Review of minibinder variants against the chromophore lyase CpcS/CpeS

The target was the chromophore lyase CpcS/CpeS from Cyanobacteriota.

Target sequence, possibly one domain of the protein: MNIEEFFQLSAGKWFSHRTSHHLADKQFEHGKSDIIIETLAVDHPEVIKLCQMYEIAPDSASCGARVTWNGTEPEKSNGYTVLVSIPDADNSTEGKLLRQMDHAEKTLVVRRYKIDSDDALTLTTEYGTIWSEERLWFASPNLRMRTSVLKRSDGFSVASFTSEIRMGGSPPAAKASETANSASS

The site was a surface of β-strands and adjoining loops, approached by a 68-residue binder with two helices. All structures and binding effects described here were computed, and none was measured.

Starting binder: REREREREEEERRRIEREVEIVEKFHRKFRDIVSVLSEILGPSGDVDFVSLVQELLRAVMKLFTRLLQ

Modelled complex:
């Protein structure tokens, strides 16, 4: 599976359930959200705008996605973000993943993506004192899974598992697609 | 109308099966992280986060393969 196919399979409506473990105090936390993932063509204005914000040529983009969420537990939250994949020139199984930052965020953070030989998508971030890694895979076309680990140099760390069940219909045919949601957190 | 009802019933059954599968994965996640917390102890002098990710990767992918 390549990044375009991963985006395509991610498109749709999902019911998302996250279980998180805060390792310092050994507490579990749960969150639930409805998620909508829509593919965006690489010439879409939001894709071009995001590339320009990161000072990357827009013709380097391979996939775009808009991710919208509505969380209800533990509390109401909603929002959306845009994701853009920028494959490495010499190896398209790896690249950058750009994310639209909200208005309050001043620093642009570039994530790295890698499609492993087992078709899992790995996302890594190193920024300041924060390191994180997420792994996403499909247990079936209707079941998307994610493990996430975040660490700060001060000892704060969280491990999470997220399951996402496709709601309302079949997986899209191999058409325009969207990447996995990275707006949570 | 009968076709619409059948499609809705089929989707409900699929979601129920998938909820059961997902609940098993959430339980396994809690078990794994709890065990790792005990093994590593209260201190953070081991790179616990990297160990957790590698074990979660191996175990969760094994369970995913068993569903296929």
């Amino acid at each position: 599976m390549n990044i375009e196919e991963f985006f395509q399979l991610s498109a749709g409506k999902w019911f998302s359930h996250r279980t998180s473990h805060h390792l310092a105090d050994k507490q579990f936390e749960h969150g639930k959200s409805d998620i909508i993932i829509e593919t965006l063509a690489v010439d879409h204005p939001e894709v071009i705008k995001l590339c320009q914000m990161y000072e990357i040529a827009p013709d380097s983009a391979s996939c775009g996605a808009r991710v919208t969420w509505n969380g209800t537990e533990p509390e109401k939250s909603n929002g959306y973000t845009v994701l853009v994949s920028i494959p490495d020139a010499d190896n398209s199984t790896e690249g950058k993943l750009l994310r639209q930052m909200d208005h309050a965020e001043k620093t642009l953070v570039v994530r790295r993506y890698k499609i492993d030989s087992d078709d899992a998508l790995t996302l890594t971030t190193e920024y300041g004192t924060i390191w994180s890694e997420e792994r996403l895979w499909f247990a079936s076309p209707n079941l998307r899974m994610r493990t996430s680990v975040l660490k700060r140099s001060d000892g704060f760390s969280v491990a999470s598992f997220t399951s996402e069940i496709r709601m309302g219909g079949s997986p899209p045919a191999a058409k325009a697609s969207e990447t996995a949601n990275s707006a949570s957190s | 109308r009968e076709r619409e009802r059948e499609r809705e019933e089929e989707e409900r059954r699929r979601i129920e099966r998938e909820v059961e599968i997902v609940e098993k994965f959430h339980r396994k996640f809690r078990d794994i992280v709890s065990v790792l917390s005990e093994i590593l102890g209260p201190s953070g002098d081991v790179d616990f986060v990297s160990l957790v990710q590698e074990l979660l990767r191996a175990v969760m992918k094994l369970f995913t393969r068993l569903l296929q």

The binder's first helix lay along the target's His17 to His21 and Ala159 to Gly168, and its second crossed the target's Trp131 to Ala139, Thr147 and Val149. Every mutation was in the binder. Each variant was built on and compared with the baseline, the best design up to that point.

Variant 1. Leucine in place of both Glu18 and Val19, with isoleucine in place of Phe29, was predicted to fall below the baseline. Both leucines touched the target's Ile165, but the ring of Phe29 had covered target Thr19, Ala159, Ser160 and Phe161, and isoleucine reached only the last. Binder Phe25 also lost its contacts. Thinner aromatic packing was a plausible cause, though the mutations were not separated.

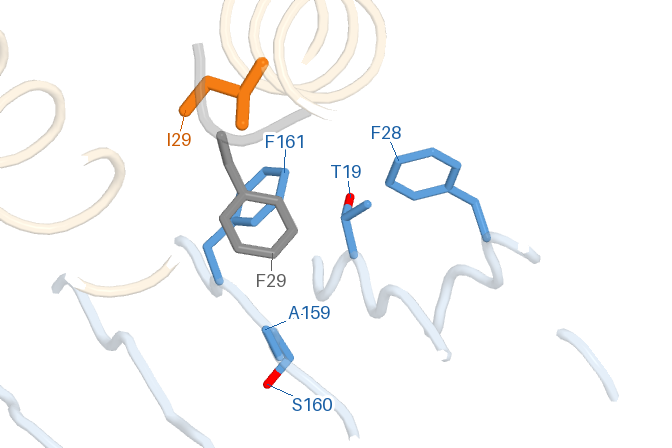
Isoleucine in place of Phe29 near target Thr19, Ala159 and Phe161, with the old side chain gray, the new one orange and target residues blue. Here and below, any dashes link polar atoms that lie close in one sampled model; some don't hold up in repeat predictions, and the text doesn't count them.

Variant 2. Glutamine in place of Glu18, leucine in place of Ile21 and glutamate in place of Gln68 reduced predicted affinity. Gln18 still lay against the target's Ile165, and the other two positions had no stable contact before or after. Elsewhere, some packing was gained and some lost, including binder Phe25 against target Met145. The contacts offered no clear explanation.

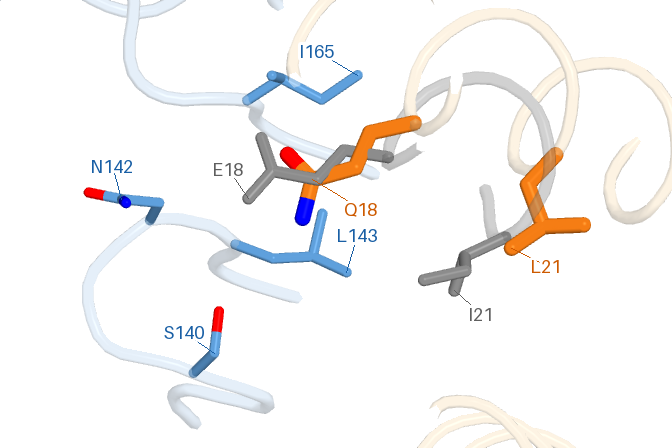
Glutamine in place of Glu18 and leucine in place of Ile21, with target Asn142, Leu143 and Ile165.

Variant 3. With tyrosine in place of Val33 and tryptophan in place of Val52, the computed result was a large loss of binding. Tyr33 extended valine's contact with the target's His21 to Leu23 and Phe28, but Trp52 found no lasting partner, and binder Phe29 came away from target Ala159 and Ser160. One or both bulky rings may have disturbed the seating of the helices.

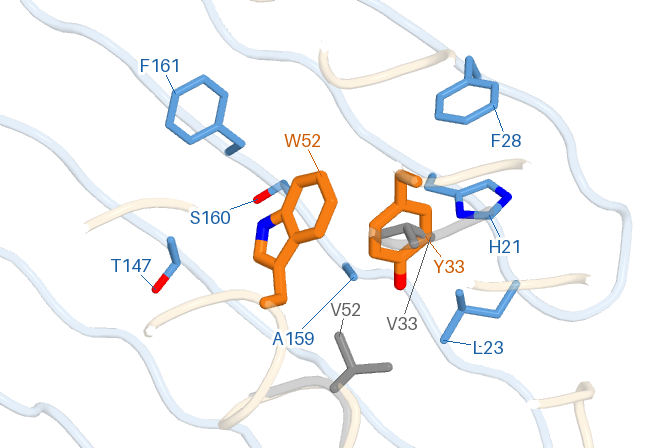
Tyrosine in place of Val33 and tryptophan in place of Val52, with target His21, Leu23, Phe28 and Ala159.

Variant 4. Isoleucine in place of Val49 and histidine in place of Gln68 were predicted to be affinity-neutral. Early in the second helix, Ile49 retained the target's Trp131 and Val149 and added Lys151, while the terminal His68 only grazed target Ala139. The extra methyl group apparently fitted without adding much, and the starting design remained the baseline.

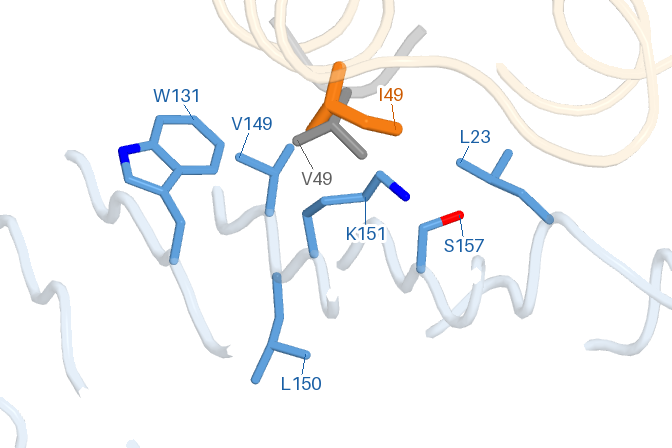
Isoleucine in place of Val49, with target Trp131, Val149 and Lys151.

Variant 5. Modelling placed lysine in place of Glu10, aspartate in place of Glu18 and methionine in place of Val33 above the baseline. Lys10, like the glutamate, made no stable contact. Asp18 kept the target's Ile165 and added Leu143, and Met33 reached beyond target His21 to Leu23, Phe28 and Ala159. A flexible hydrophobic chain may have filled this patch without unseating its neighbours, although no single mutation could be credited. All three were carried forward in the new baseline.

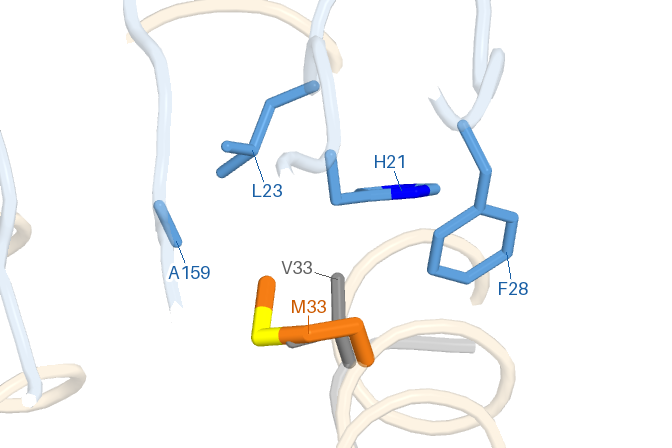
Methionine in place of Val33, with target His21, Leu23, Phe28 and Ala159.

Variant 6. Leucine in place of Glu38 and glutamine in place of Glu54 had essentially no effect on predicted affinity. In the baseline these glutamates formed salt bridges with the target's Lys26 and Arg135, respectively, and both bridges were lost. Such pairs can be worth little where water competes for the charges, which may have been the case here.

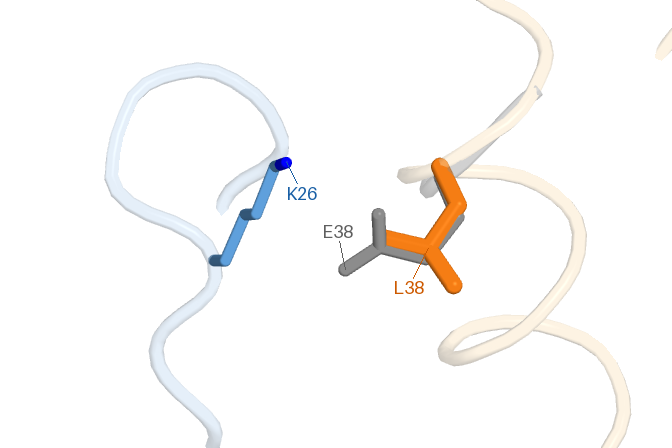
Leucine in place of Glu38, with target Lys26.

Variant 7. For tyrosine in place of both Arg3 and Val49, predicted binding was at parity with the baseline. Position 3 stayed clear of the target. Tyr49 kept valine's contacts, reached target Leu23 and hydrogen-bonded to target Ser157, but binder Ser37 lost target His21 and binder Phe48 lost target Leu23. The gains and losses may have cancelled.

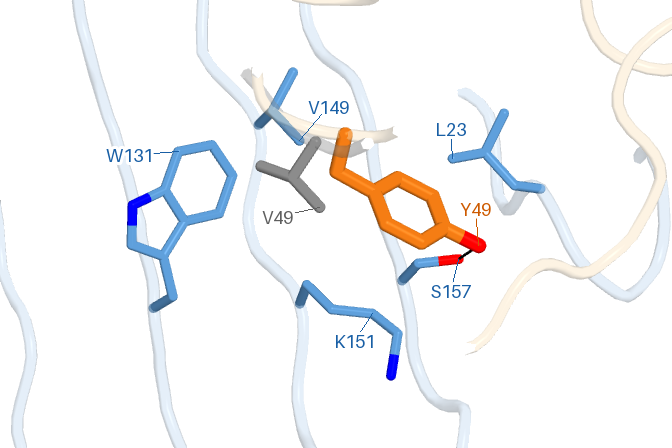
Tyrosine in place of Val49, with target Leu23, Trp131, Val149, Lys151 and Ser157.

Variant 8. The prediction for aspartate in place of Glu11 and isoleucine in place of Phe25 was affinity-neutral. The shorter Asp11 gave up hydrogen bonds to the backbone of the target's Gly168 and Gly169. Ile25 stayed against target Phe161 but no longer reached Met145. Neither the loop bonds nor a ring at position 25 therefore seemed essential.

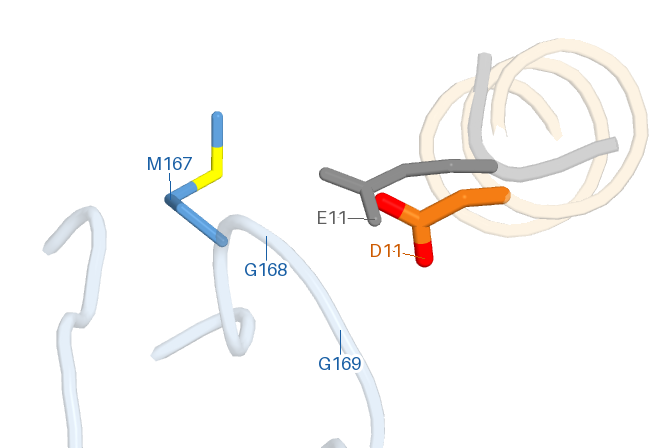
Aspartate in place of Glu11, with target Met167, Gly168 and Gly169.

Variant 9. Alanine in place of Arg30 and aspartate in place of Ser37 put the design below the baseline in predicted binding. Arg30 had lain across the target's Thr19 and Phe28, and alanine kept only Phe28. Asp37, late in the first helix, preserved serine's hydrogen bond to target His21 and touched target Lys26. Removing arginine's long side chain was the more evident cost, though it was not tested alone.

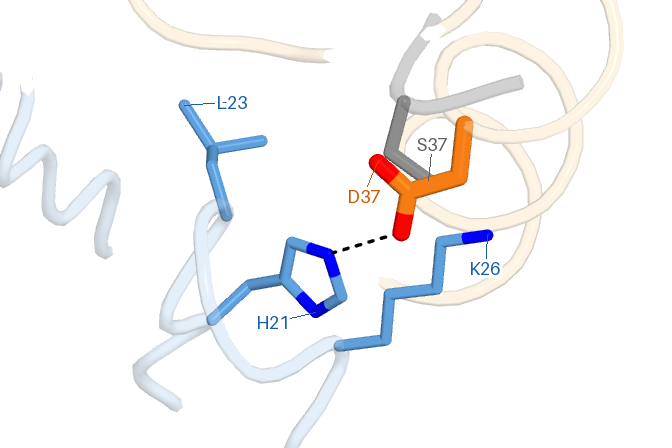
Aspartate in place of Ser37, with target His21, Leu23 and Lys26.

Variant 10. Aspartate in place of Glu11, tryptophan in place of Phe29 and arginine in place of Met60 left expected affinity about unchanged, although the pose shifted. Asp11 bonded only to the target's Gly169. Trp29 kept phenylalanine's partners and added a hydrogen bond to the backbone of target Thr19. Arg60 exchanged packing on target Phe161 for a salt bridge with Asp118, close to the like charge of Arg135. The larger ring seemed tolerated, but opposing effects could have been hidden.

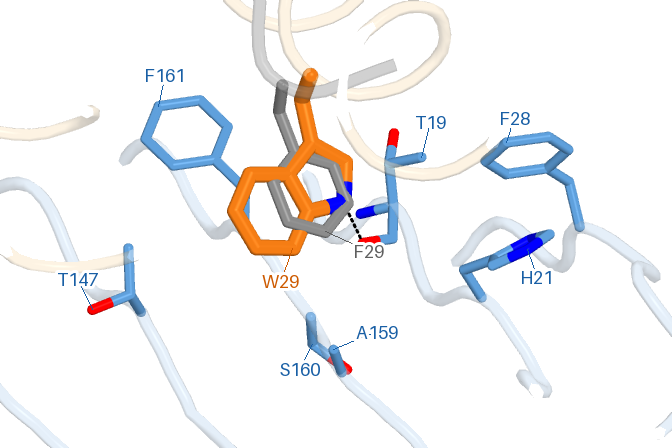
Tryptophan in place of Phe29, with target Thr19, Ala159, Ser160 and Phe161.

Variant 11. With lysine in place of Arg7, phenylalanine in place of Pro42 and histidine in place of Lys61, modelled binding matched the baseline. Position 7 had no stable contact either way. Position 42, in the binder's loop, lost the target's Ala24, and His61 lost target Trp137 while only brushing Asp118. Both lost contacts appeared dispensable.

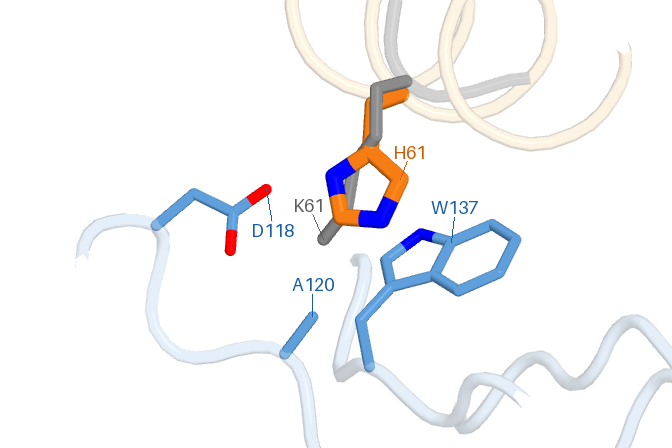
Histidine in place of Lys61, with target Asp118, Ala120 and Trp137.

Variant 12. Arginine in place of Phe25, histidine in place of Phe29 and methionine in place of Gln53 were predicted to be strongly affinity-reducing. The complex could not be modelled with confidence, so no new contacts could be read. The phenylalanines had shared the target's Phe161, and Gln53 had hydrogen-bonded to target Glu133 and Thr147. Putting polar groups into the hydrophobic centre while removing those bonds probably undermined both helices at once.

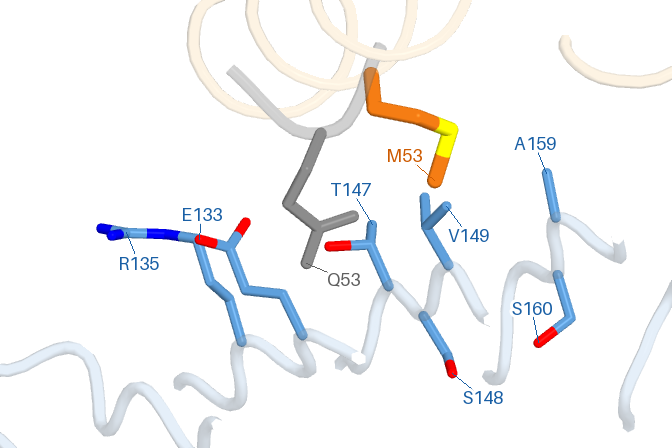
Methionine in place of Gln53, with target Glu133, Thr147, Ser148 and Val149.

Variant 13. Computed binding for serine in place of Glu20 and tyrosine in place of Arg57 stood above the baseline. Position 20 made no stable contact in either form. Arg57 had paired with the target's Asp118 but sat beside the positive Arg135. Tyr57 hydrogen-bonded to that aspartate and packed against target Ala120, Arg135 and Trp137, and binder Phe29 gained target Ser20 and Phe28. Trading repulsion for aromatic packing was the likeliest explanation, though the serine's share was unknown. Both mutations entered the new baseline.

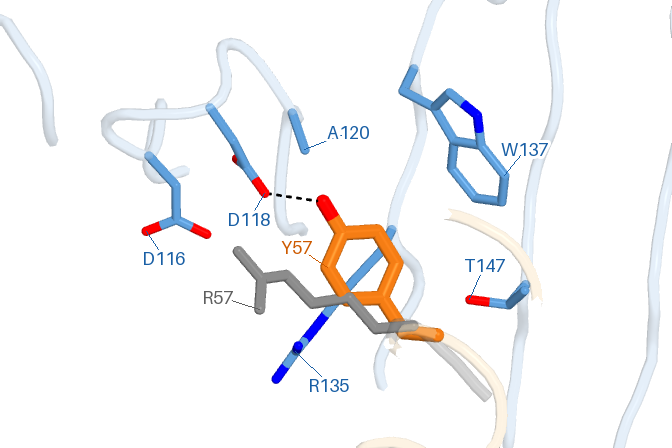
Tyrosine in place of Arg57, with target Asp118, Ala120, Arg135 and Trp137.

Variant 14. Tyrosine in place of Ile15 and glutamate in place of Tyr57 lowered predicted affinity. Position 15 moved from the target's Met167 to Ile165, and binder Glu11 lost its bond to target Gly168. Glu57 formed a salt bridge with target Arg135 but gave up Asp118, Ala120 and Trp137. Charge pairing may have been a poor substitute for the ring, although either mutation could have contributed.

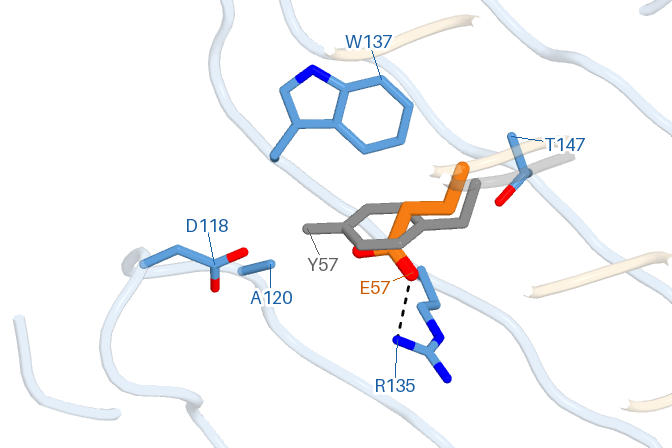
Glutamate in place of Tyr57, with target Asp118, Ala120, Arg135 and Trp137.

Variant 15. For tyrosine in place of Ile15, glutamate in place of Asp31 and arginine in place of Met60, the predicted result was a loss relative to the baseline. Tyr15 again left the target's Met167 for Ile165, and position 31 remained out of contact. Arg60 bridged to target Asp118 and kept Trp137, but abandoned methionine's packing on Thr147 and Phe161. As variant 10 had tolerated this arginine, its effect may have depended on the surrounding residues.

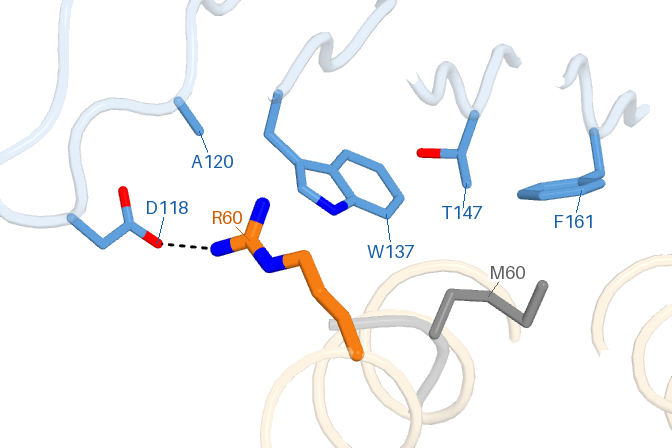
Arginine in place of Met60, with target Asp118, Trp137, Thr147 and Phe161.

Variant 16. Leucine in place of Val19, aspartate in place of Ser37 and arginine in place of Met60 were computed to be affinity-reducing. Leu19 met the target's Ile165 as valine had, and Asp37 added hydrogen bonds to target His21 and Lys26. Arg60 again traded target Thr147 and Phe161 for Asp118, while binder Phe29 and Met33 each lost some packing. The new polar contacts apparently did not repay the lost hydrophobic ones.

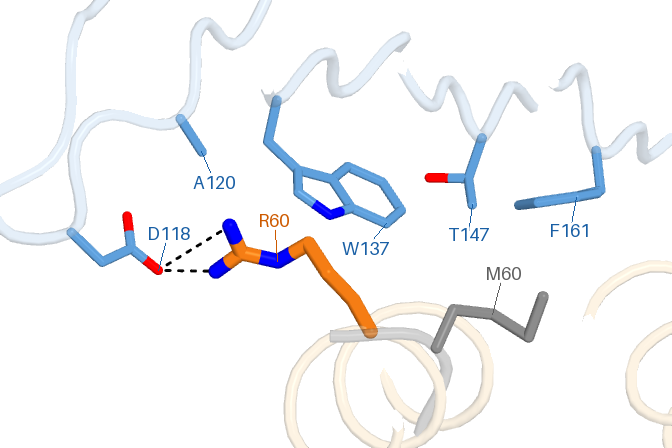
Arginine in place of Met60, with target Asp118, Trp137, Thr147 and Phe161.

Variant 17. Modelling put aspartate in place of both Glu11 and Ser37 level with the baseline. Asp11 lost the hydrogen bond to the target's Gly168, while Asp37 bonded to target His21 and Lys26. Since Asp11 had appeared only in neutral variants, Asp37 was probably neutral too, which pointed to its companion mutations in variants 9 and 16.

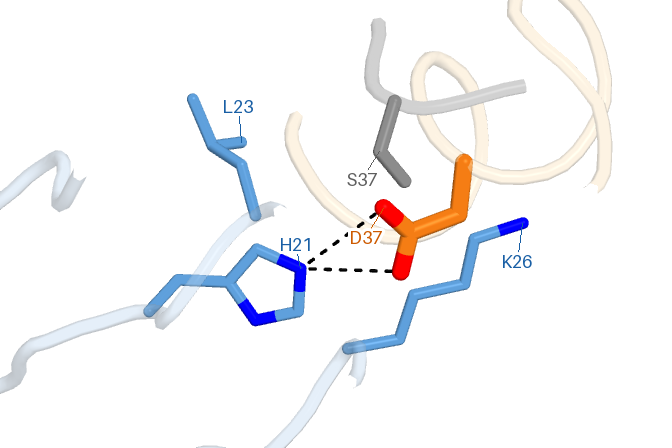
Aspartate in place of Ser37, with target His21, Leu23 and Lys26.

Variant 18. Glycine in place of Leu56 and glutamate in place of Tyr57 reduced expected affinity. Leu56 had rested on the target's Thr147, which glycine scarcely reached, and Glu57 held none of tyrosine's contacts. Binder Phe29 also lost target Ser20, His21 and Phe28. Stripping these neighbouring side chains probably loosened the interface, and glycine may also have destabilised the helix.

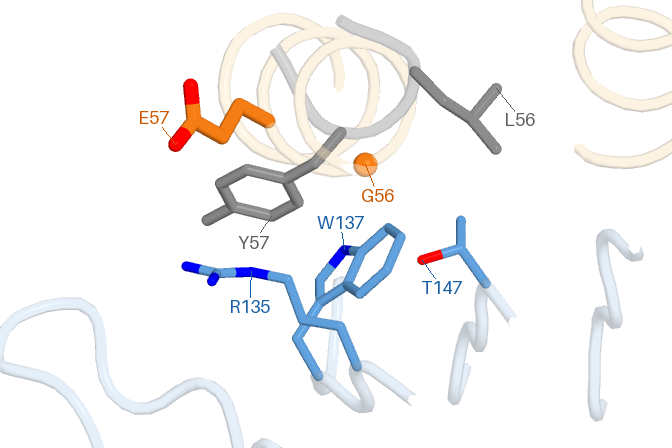
Glycine in place of Leu56 and glutamate in place of Tyr57, with the old binder laid onto the new pose and target Arg135, Trp137 and Thr147.

The best design overall was variant 13, which had a confidently modelled interface and was predicted to bind better than the start. It carried Lys10, Asp18 and Met33 from variant 5, together with Ser20 and Tyr57.

Final binder: REREREREEKERRRIERDVSIVEKFHRKFRDIMSVLSEILGPSGDVDFVSLVQELLYAVMKLFTRLLQ

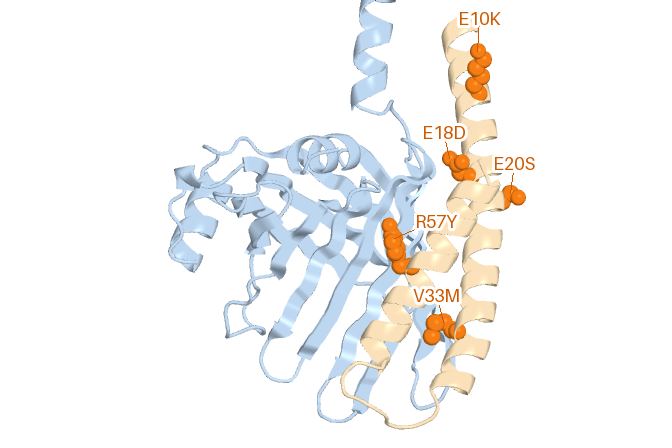
The whole final complex, with the target pale blue, the binder pale orange and side chains that differ from the start as orange spheres.

The predictions favored broad hydrophobic and aromatic packing across the target's strands, though mutations always came in groups and individual preferences remained inferences. On the binder's first helix, that meant an aromatic residue at 29 over target Thr19 and Ala159 to Phe161, a hydrophobic one at 25 against target Phe161, and methionine at 33 by target His21 and Phe28. Aspartate at 18 accompanied a predicted gain, and Ile15 and Arg30 seemed worth keeping. Binder His26, hydrogen-bonded to target Thr19 and Ser163, was never varied.

On the second helix, the predictions favored tyrosine at 57 against target Asp118, Arg135 and Trp137, supported by binder Leu56 and Met60, with Gln53 bonded to target Thr147. Position 49 accepted valine, isoleucine or tyrosine, and changing polar contacts at binder positions 11, 37, 38 and 54 appeared to matter little. The changes to avoid were polar replacements for both central phenylalanines, large rings at 33 and 52 together, glycine at 56, and trading the packing at 57 or 60 for a salt bridge.